Engineer: The target is the PTS EIIA type-1 domain of the Bacillus subtilis PTS system beta-glucoside-specific EIIBCA component.

Target sequence: DGVFSAGVMGKGFAIEPEEGEVVSPVRGSVTTIFKTKHAIGITSDQGAEILIHIGLDTVKLEGQWFTAHIKEGDKVAPGDPLVSFDLEQIKAAGYDVITPVIVTN

Starting antibody Fv, numbered sequentially along each chain: VH: EVQLVQSGAEVKKPGSSVKVSCKASGGKFRVSIFSWVRQAPGQGLEWMGGIFPAFDEANYAQKFQGRVTITADESTSTAYMELSSLRSEDTAVYYCARELIRLSPSDEYDYSWGQGTLVTVSS VL: NFMLTQPHSVSESPGKTVTISCTRSSGRIEDANMYWYQQRPGSAPTTVIYRDDERQSGVPDRFSGSIDSSSNSASLTISGLKTEDEADYYCQSSGSSSSNRVFGGGTKLTVL

Predicted structure:
């Protein structure tokens, strides 16, 4: 299980998405989006450095079933769409979709 | 500036295992991707696999799947690569490399290499 | 799987410009990050170009990287060649798959 706890991954939490979309948890800017689109970095307006990793081991999908709605440098607000993904296909391929969201600083 | 210091040279027998360490200094261990790359004598570079410590996410080249294990110890800021069932053709210099994930506009691009670890496999 | 093909060697005079190509055999080059490394004899590699066209910190701006979608290739261009640039140069695709991260065969640059 991808349940996040404070000692294991540092500060953050994990979610189990019900829909194939991840939205920004904060107001800030996109600092990194991986070419495979399974991971996103955001720096909030308050300076929090946030990493979002969609699923476990999903880098192995090579971007298949992921669509980015943002690019590096974009400003975002809470609720703004970041990445859409095909939840059912990813699960059918054998991957866990639990999505860690960690604060790295 | 990040420095990557690898463990020393090793001589191994066929069929045994080797574990090479890569200690990173300079911070941001969790938000770095560590890769292991080897170079046999007179040959080019060959990617073996890597790890993203923030998510404990390790990935391996197909050629090494089943023989290589890559791990990270955040408490010591050290990445490890273990290669099992060694053969003479595994004789090579093994490098670690670290790519910083930029999470602040002020972060610089940083993709650093360790000094290399010679592993010699001989009977 | 795919291959990255580099010329085996290139040479050019000091002060001139050289371009080293890196052609991807299948899959679109723009769907992965491309990296360039320099390796002098007896030394560990060092990174020159990061993520297609970003220079590693400390690398002079006379080194540049580019991607050409039409030829499915990456290029490392070195202007104002200096004798210290003499080295082996490797391209690498980060790949969209970790299991398919691939190095090119390397190019020996000679500065005459």
């Amino acid at each position: 299980d991808g349940v996040f706890s404070a000692g294991v991954m540092g500060k953050g939490f994990a979610i189990e998405p019900e829909e194939g979309e991840v939205v920004s948890p904060v107001r800030g800017s996109v600092t990194t989006i991986f070419k495979t689109k399974h991971a996103i970095g955001i720096t909030s307006d308050q300076g929090a450095e946030i990493l979002i990793h969609i699923g476990l081991d999903t880098v192995k999908l090579e971007g298949q079933w992921f669509t980015a709605h943002i690019k590096e440098g974009d400003k975002v607000a809470p609720g703004d769409p970041l990445v859409s993904f095909d939840l059912e296909q990813i699960k059918a391929a054998g991957y866990d979709v639990i999505t860690p969201v960690i604060v790295t600083n | 500036e990040v420095q990557l210091v690898q463990s020393g040279a090793e001589v191994k027998k066929p069929g045994s295992s080797v574990k090479v360490s890569c200690k990173a200094s300079g911070g941001k261990f969790r938000v770095s991707i560590f890769s292991w790359v080897r170079q046999a004598p007179g040959q080019g570079l060959e990617w073996m696999g890597g790890i993203f410590p923030a998510f404990d996410e390790a990935n391996y080249a197909q050629k090494f799947q089943g023989r290589v294990t890559i791990t990270a110890d955040e408490s010591t800021s050290t990445a490890y690569m273990e290669l099992s069932s060694l053969r003479s053709e595994d004789t090579a210099v093994y490098y670690c490399a670290r790519e910083l994930i930029r999470l602040s506009p002020s972060d610089e691009y940083d993709y650093s290499w360790g000094q290399g670890t010679l592993v010699t496999v001989s009977s | 799987n795919f291959m990255l093909t580099q010329p085996h060697s290139v040479s050019e005079s000091p002060g001139k410009t050289v371009t080293i190509s890196c052609t991807r055999s299948s899959g679109r080059i723009e769907d992965a990050n491309m990296y360039w490394y320099q390796q002098r004899p007896g030394s560990a590699p060092t990174t020159v170009i990061y993520r297609d066209d970003e220079r590693q910190s400390g690398v002079p701006d006379r080194f540049s990287g580019s991607i050409d979608s039409s030829s499915n290739s990456a290029s490392l261009t070195i202007s104002g060649l200096k004798t210290e640039d003499e080295a082996d140069y490797y391209c690498q695709s980060s790949g969209s798959s970790s299991s398919n991260r691939v190095f090119g065969g390397g190019t020996k640059l000679t500065v005459l």

Analyst: All the structures and binding outcomes here are computed predictions, and none is a measurement.

Engineer: The first step is VL N33Q. What happens?

Analyst: The modelled interface is essentially unchanged. Asparagine at this CDR-L1 position rests against target K35, and glutamine, the same amide on a longer arm, does likewise. The starting design remains the running best.

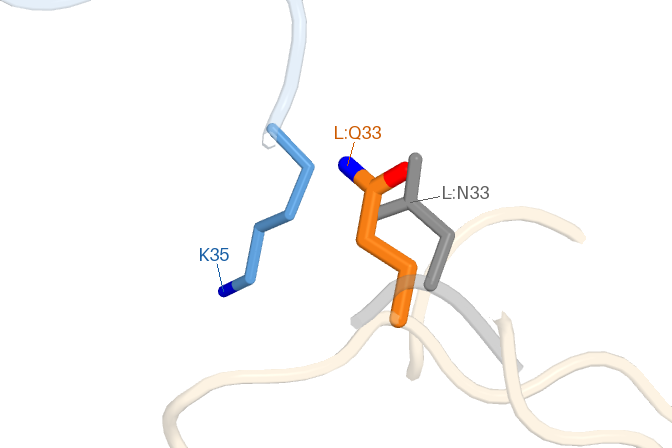
VL N33Q beside target K35, with the old side chain gray, the new one orange and the target blue. Each close-up shows one of several predicted models, with close polar atoms joined by dashes; the text counts only contacts that most of the models share.

Engineer: What about VH R30I with VH L103M?

Analyst: The modelled interface improves, and both substitutions are carried forward. In CDR-H1, VH R30 hydrogen-bonds to the backbone of target M9, whereas isoleucine lies against target M9, I102 and T104. In CDR-H3, VH M103 keeps leucine's backbone hydrogen bond to target T43 and its contacts with G41, E49 and L51, exchanging T104 for I50. VH K28 also gains a salt bridge with target E49. A better nonpolar fit may explain the gain, though neither substitution can be credited alone.

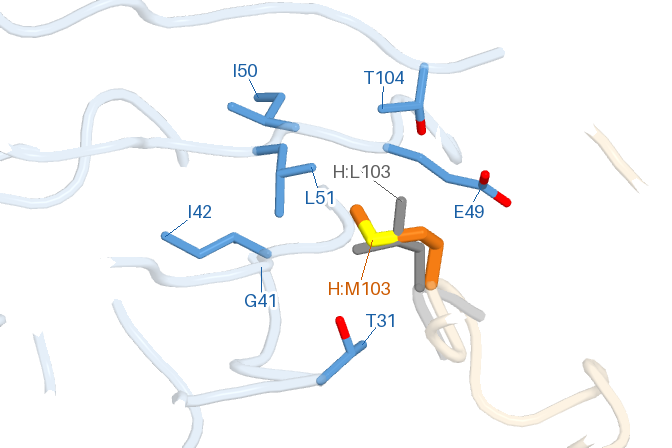
VH L103M among target G41, E49, I50, L51 and T104.

Engineer: How do VH E57K and VL E30F fare on that design?

Analyst: The modelled interface deteriorates sharply, so neither is kept. VH E57, in CDR-H2, hydrogen-bonds to target H53 and the backbone of V59, despite lying near the negative target D57. Lysine removes that repulsion but loses both bonds, which may matter more. VL position 30 keeps its backbone bond to target K35.

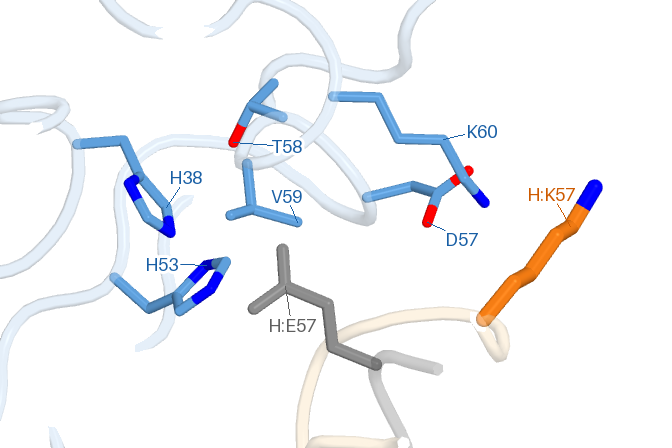
VH E57K near target H53, D57 and V59.

Engineer: And VH E57Y with VL A32I?

Analyst: There is a large deterioration in the modelled interface. Beforehand, VH E57 bonds to target H53 and V59, while VL A32 only grazes target K35. The variant cannot be placed reliably on the target, so there are no new contacts to interpret.

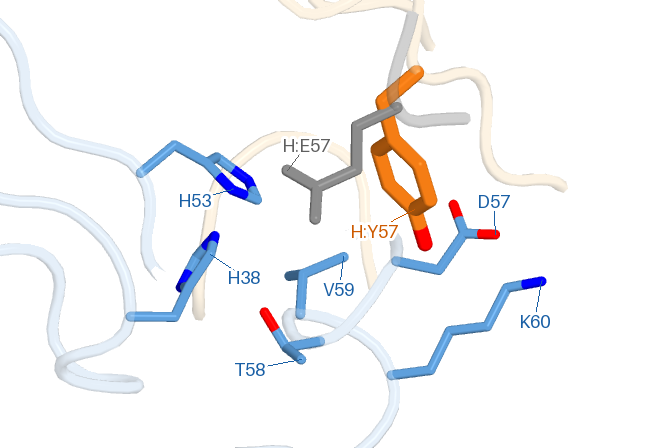
VH E57Y with target H38, H53, D57 and V59.

Engineer: What do VH P53V and VL S97G do?

Analyst: The modelled interface improves, making this the running best. Both positions actually give up contacts: VH 53 leaves target M9, and VL 97 loses its hydrogen bond to target E62. Nearby, however, the VH A58 backbone bonds to target K60, and VL G95 bonds to the backbones of target K35 and T36. Removing a proline and adding a glycine may let the loops settle better, but their contributions cannot be separated.

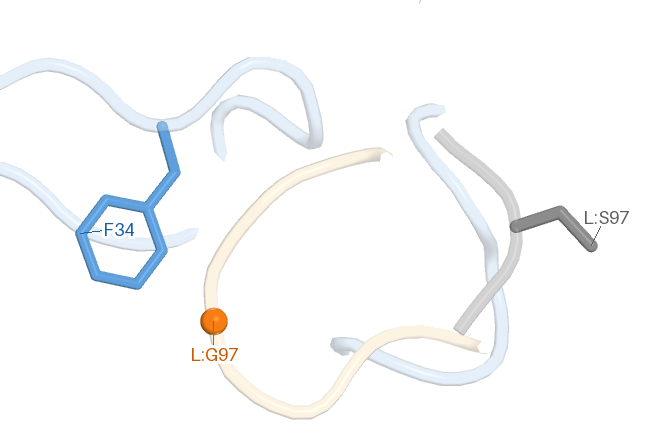
VL S97G near target F34, with the old binder laid onto the new pose.

Engineer: Next comes VH E57N with VL A32D.

Analyst: The modelled interface deteriorates greatly. In the running best, VH E57 hydrogen-bonds to target H38, H53 and the backbones of T58 and V59. The shorter, neutral asparagine hardly reaches that site. VL D32 gains a backbone bond to target K35 but brings a negative charge near target E62, so either substitution could contribute.

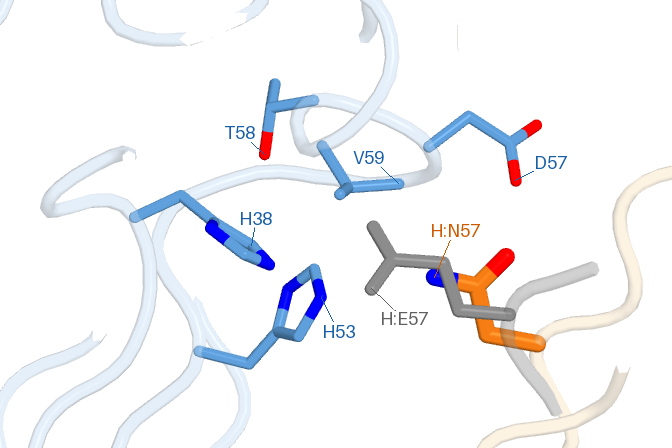
VH E57N with target H38, H53, T58 and V59.

Engineer: What about VL S96D alone?

Analyst: It improves the modelled interface and joins the running best. Serine at this CDR-L3 position touches target F34 and hydrogen-bonds to the backbone of K35. Aspartate keeps both interactions and also lies against K35. An acid beside that lysine is plausibly favorable, although no salt bridge is predicted.

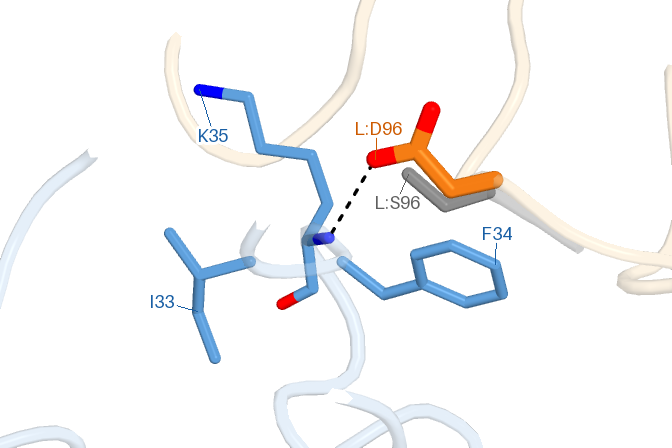
VL S96D beside target I33, F34 and K35.

Engineer: How does VH R102T compare?

Analyst: The modelled interface holds about level, and arginine stays. VH R102 bonds to target T32 through its backbone, while threonine only skims target T31. VH N59 gains a hydrogen bond to target K60, which may offset the loss.

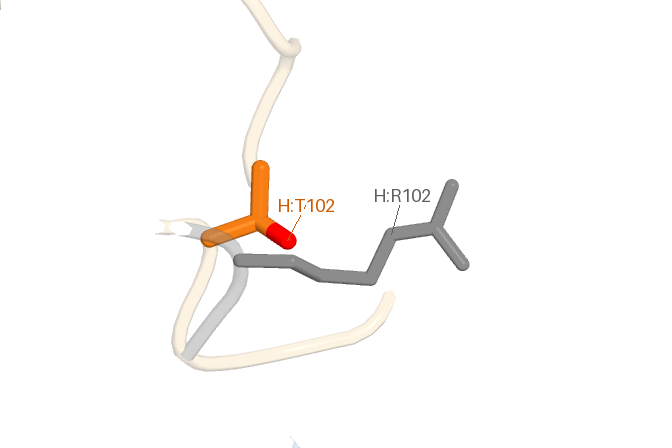
VH R102T, with no target residue close enough to be drawn.

Engineer: And VH K28T with VH S104R?

Analyst: The modelled interface shows no clear change, so neither is adopted. VH S104 scarcely meets the target, whereas arginine forms a salt bridge with target E49 and a hydrogen bond to the G47 backbone. Meanwhile, VH K28T removes the existing bridge to that same E49. The gain and loss may cancel.

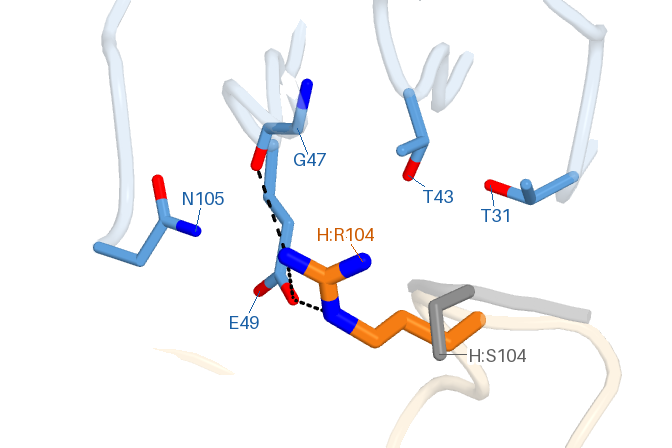
VH S104R near target T43, G47 and E49.

Engineer: What follows from VL A32Q?

Analyst: The modelled interface deteriorates. Alanine brushes target K35, and glutamine adds a backbone hydrogen bond to it. Elsewhere, though, VH E57 loses its bond to target H38 and its packing against H53. The substitution may disturb how the other chain sits, at a cost greater than the local gain.

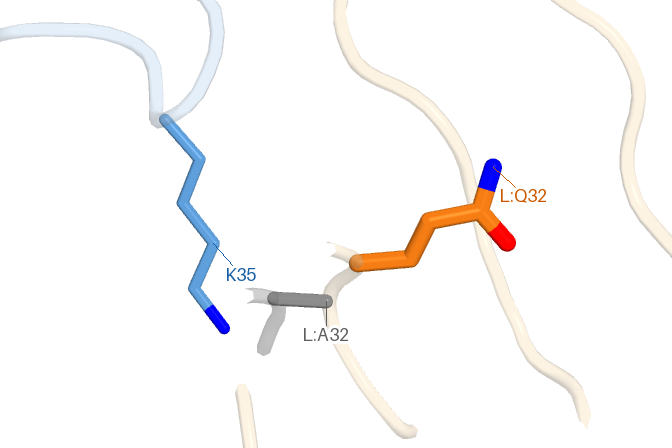
VL A32Q beside target K35.

Engineer: The next step pairs VH V31H with VH M103K.

Analyst: The modelled interface deteriorates steeply. Histidine keeps valine's contact with target T104 and adds a hydrogen bond. Lysine retains the backbone bond to target T43 but loses methionine's contacts with I50 and L51, and forms no salt bridge with E49. A charge probably suits that nonpolar patch poorly, although the histidine may share the blame.

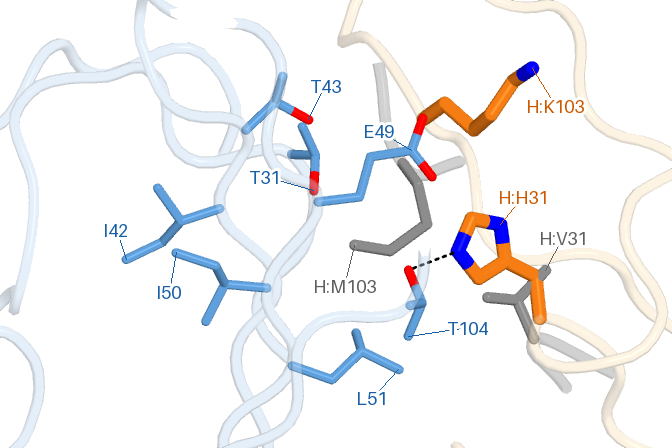
VH M103K and VH V31H with target E49, I50, L51 and T104.

Engineer: What about VH S104R with VL A32N?

Analyst: The modelled interface stays much the same, as does the choice of running best. Arginine again reaches target E49 and G47, while VL N32, like alanine, only grazes target K35. VH K28 is present this time, yet the new salt bridge brings no net gain. VH E57 loses its bond to the target T58 backbone, a possible counterweight.

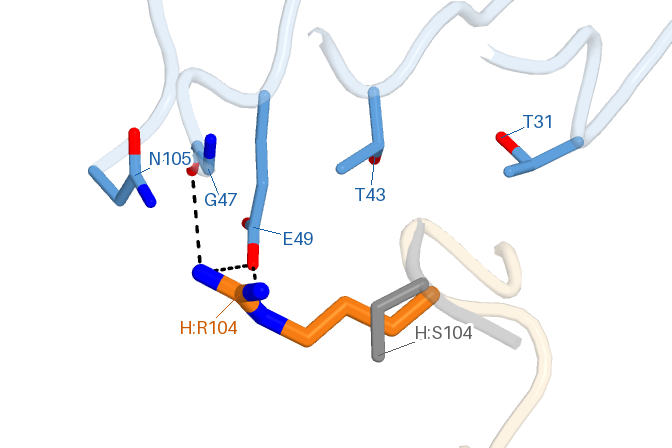
VH S104R with target T31, G47 and E49.

Engineer: And VH F52I with VH E57V?

Analyst: That pair makes the modelled interface deteriorate severely. VH F52 covers target F34, L51 and H53, a surface that isoleucine scarcely reaches. VH V57 touches target H53 and L56, but its side chain cannot replace glutamate's hydrogen bonds. Aromatic packing and polar bonding go together here, so the cost cannot be divided between them.

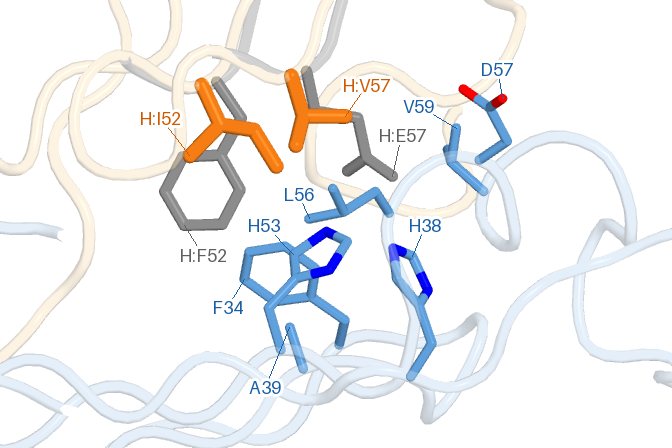
VH E57V and VH F52I with target F34, H38, H53 and L56.

Engineer: How does VH S104R do alongside VL N33Y?

Analyst: The modelled interface deteriorates slightly. Arginine makes the same links to target E49 and G47, and tyrosine rests on target K35 as asparagine does. Small packing contacts come and go elsewhere, without clearly explaining the dip.

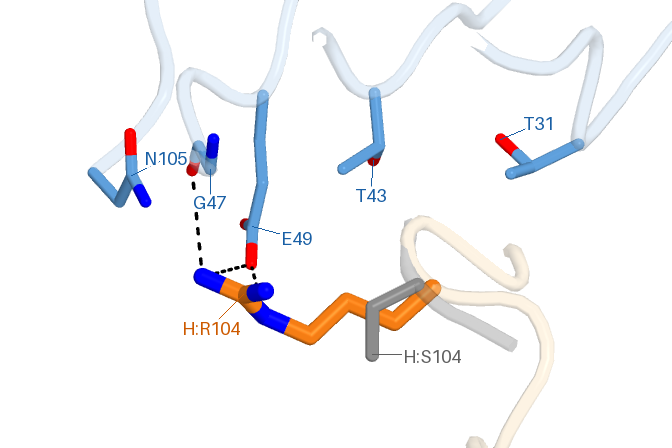
VH S104R beside target G47, E49 and N105.

Engineer: What happens with VH F55W and VH E57A?

Analyst: The modelled interface deteriorates by a wide margin. VH F55 lies against target L51, H53, P100 and I102. Tryptophan keeps the first two and reaches M9, but leaves P100 and I102. Alanine at VH 57 makes no lasting target contact. With the glutamate's bonds also gone, this says little about tryptophan alone.

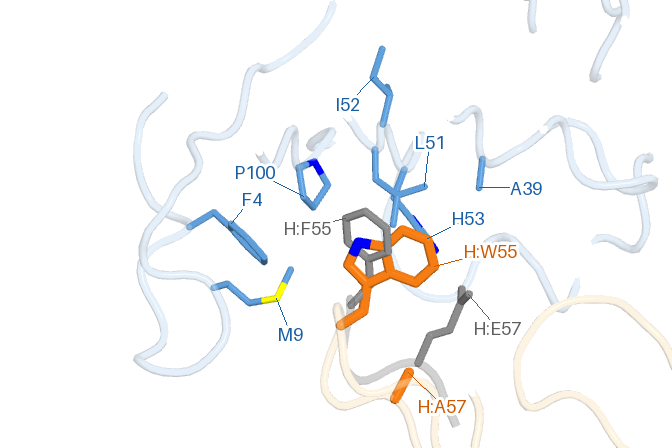
VH F55W and VH E57A with target M9, L51, H53 and P100.

Engineer: And VH E57Y with VH I101T?

Analyst: The deterioration of the modelled interface is large, and the binder shifts on the target. Tyrosine leans on target D57 in place of glutamate's hydrogen bonds. VH I101 sits against target T32 and F34, whereas the smaller, more polar threonine only brushes F34. VH F52 also comes away from target F34 and L51, suggesting that the disruption spreads.

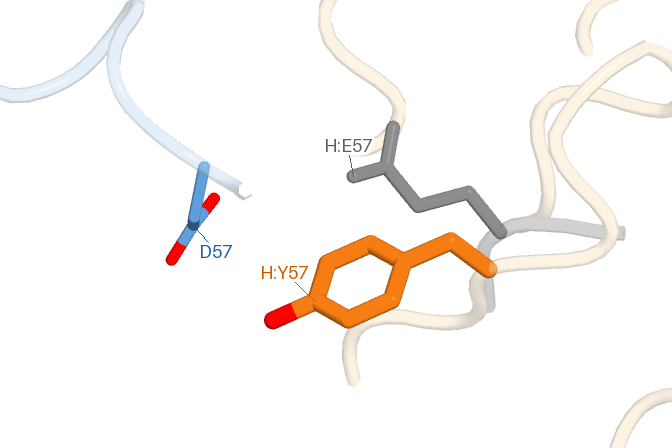
VH E57Y near target D57, with the old binder laid onto the new pose.

Engineer: What about VH V31L with VH E57N?

Analyst: The modelled interface deteriorates strongly. Leucine touches target T104 just as valine does. Asparagine hydrogen-bonds to target D57 and the L56 backbone, replacing glutamate's bonds to H38, H53, T58 and V59. That exchange looks the likelier cause, though it is not isolated.

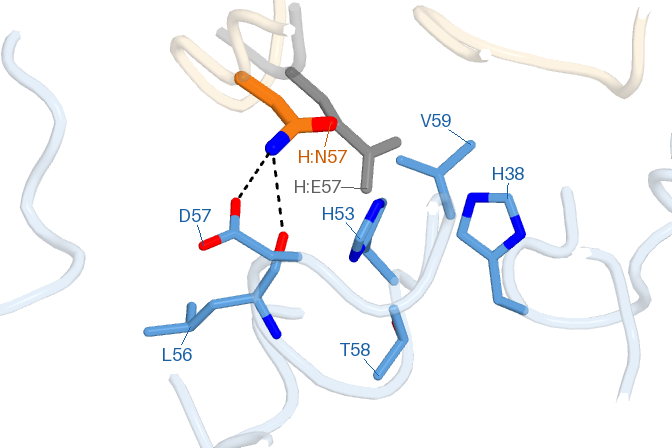
VH E57N among target H38, H53, L56 and D57.

Engineer: How do VH R102K and VL D96G fare?

Analyst: The modelled interface deteriorates a little. VH K102 keeps the backbone bond to target T32 and adds one to T31. Glycine at VL 96 gives up aspartate's close contact with target F34 and K35, including the hydrogen bond, which may account for the decline.

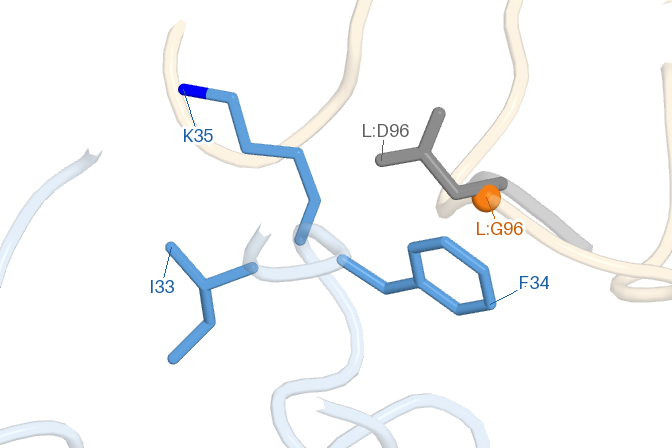
VL D96G beside target I33, F34 and K35.

Engineer: And VH I30L with VL G95L?

Analyst: The modelled interface deteriorates heavily. Either residue at VH 30 touches target T104. VL L95 reaches target V59 and E62 but loses glycine's backbone-to-backbone bond with T36, while VH F52 and VH F55 lose some packing. The loop may need glycine's small size or flexibility, though a paired substitution cannot establish that.

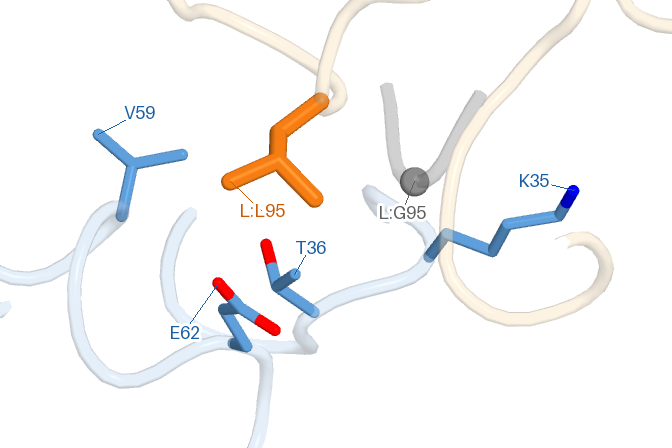
VL G95L with target K35, T36, V59 and E62.

Engineer: Which design is best overall?

Analyst: The one carrying VH R30I, P53V and L103M with VL S96D and S97G. Its modelled interface is greatly improved over the start, and its pose is predicted with confidence.

Its sequence: VH: EVQLVQSGAEVKKPGSSVKVSCKASGGKFIVSIFSWVRQAPGQGLEWMGGIFVAFDEANYAQKFQGRVTITADESTSTAYMELSSLRSEDTAVYYCARELIRMSPSDEYDYSWGQGTLVTVSS VL: NFMLTQPHSVSESPGKTVTISCTRSSGRIEDANMYWYQQRPGSAPTTVIYRDDERQSGVPDRFSGSIDSSSNSASLTISGLKTEDEADYYCQSSGDGSSNRVFGGGTKLTVL

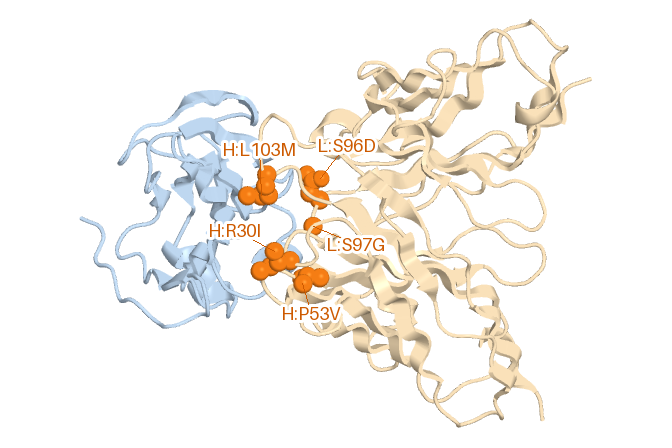
The whole final complex, with the target pale blue, the binder pale orange and the side chains that differ from the start as orange spheres.

Engineer: So what does this target want from a binder?

Analyst: The predictions favor nonpolar cover over target F34, I50, L51, P100 and I102. Phenylalanines at VH 52 and 55, isoleucine at VH 101 and methionine at VH 103 supply it, with VH I30 and VH V31 against target T104. Alongside, they favor glutamate at VH 57, accepting hydrogen bonds from target H38, H53 and the T58 and V59 backbones. Every design replacing it is predicted to be far worse, although each also carries another substitution.

Around target K35 and T36, the favored arrangement is aspartate at VL 96, flanked by glycines, with a small alanine at VL 32. Salt bridges join VH K28 to target E49 and VL R51 to target E72, but designs with VH S104R bridging to E49 show no predicted gain. The predictions argue against replacing VH E57 merely because target D57 is close. More tentatively, they discourage a charge at VH 103, bulk at VL 95 and smaller side chains at VH 52 or 101.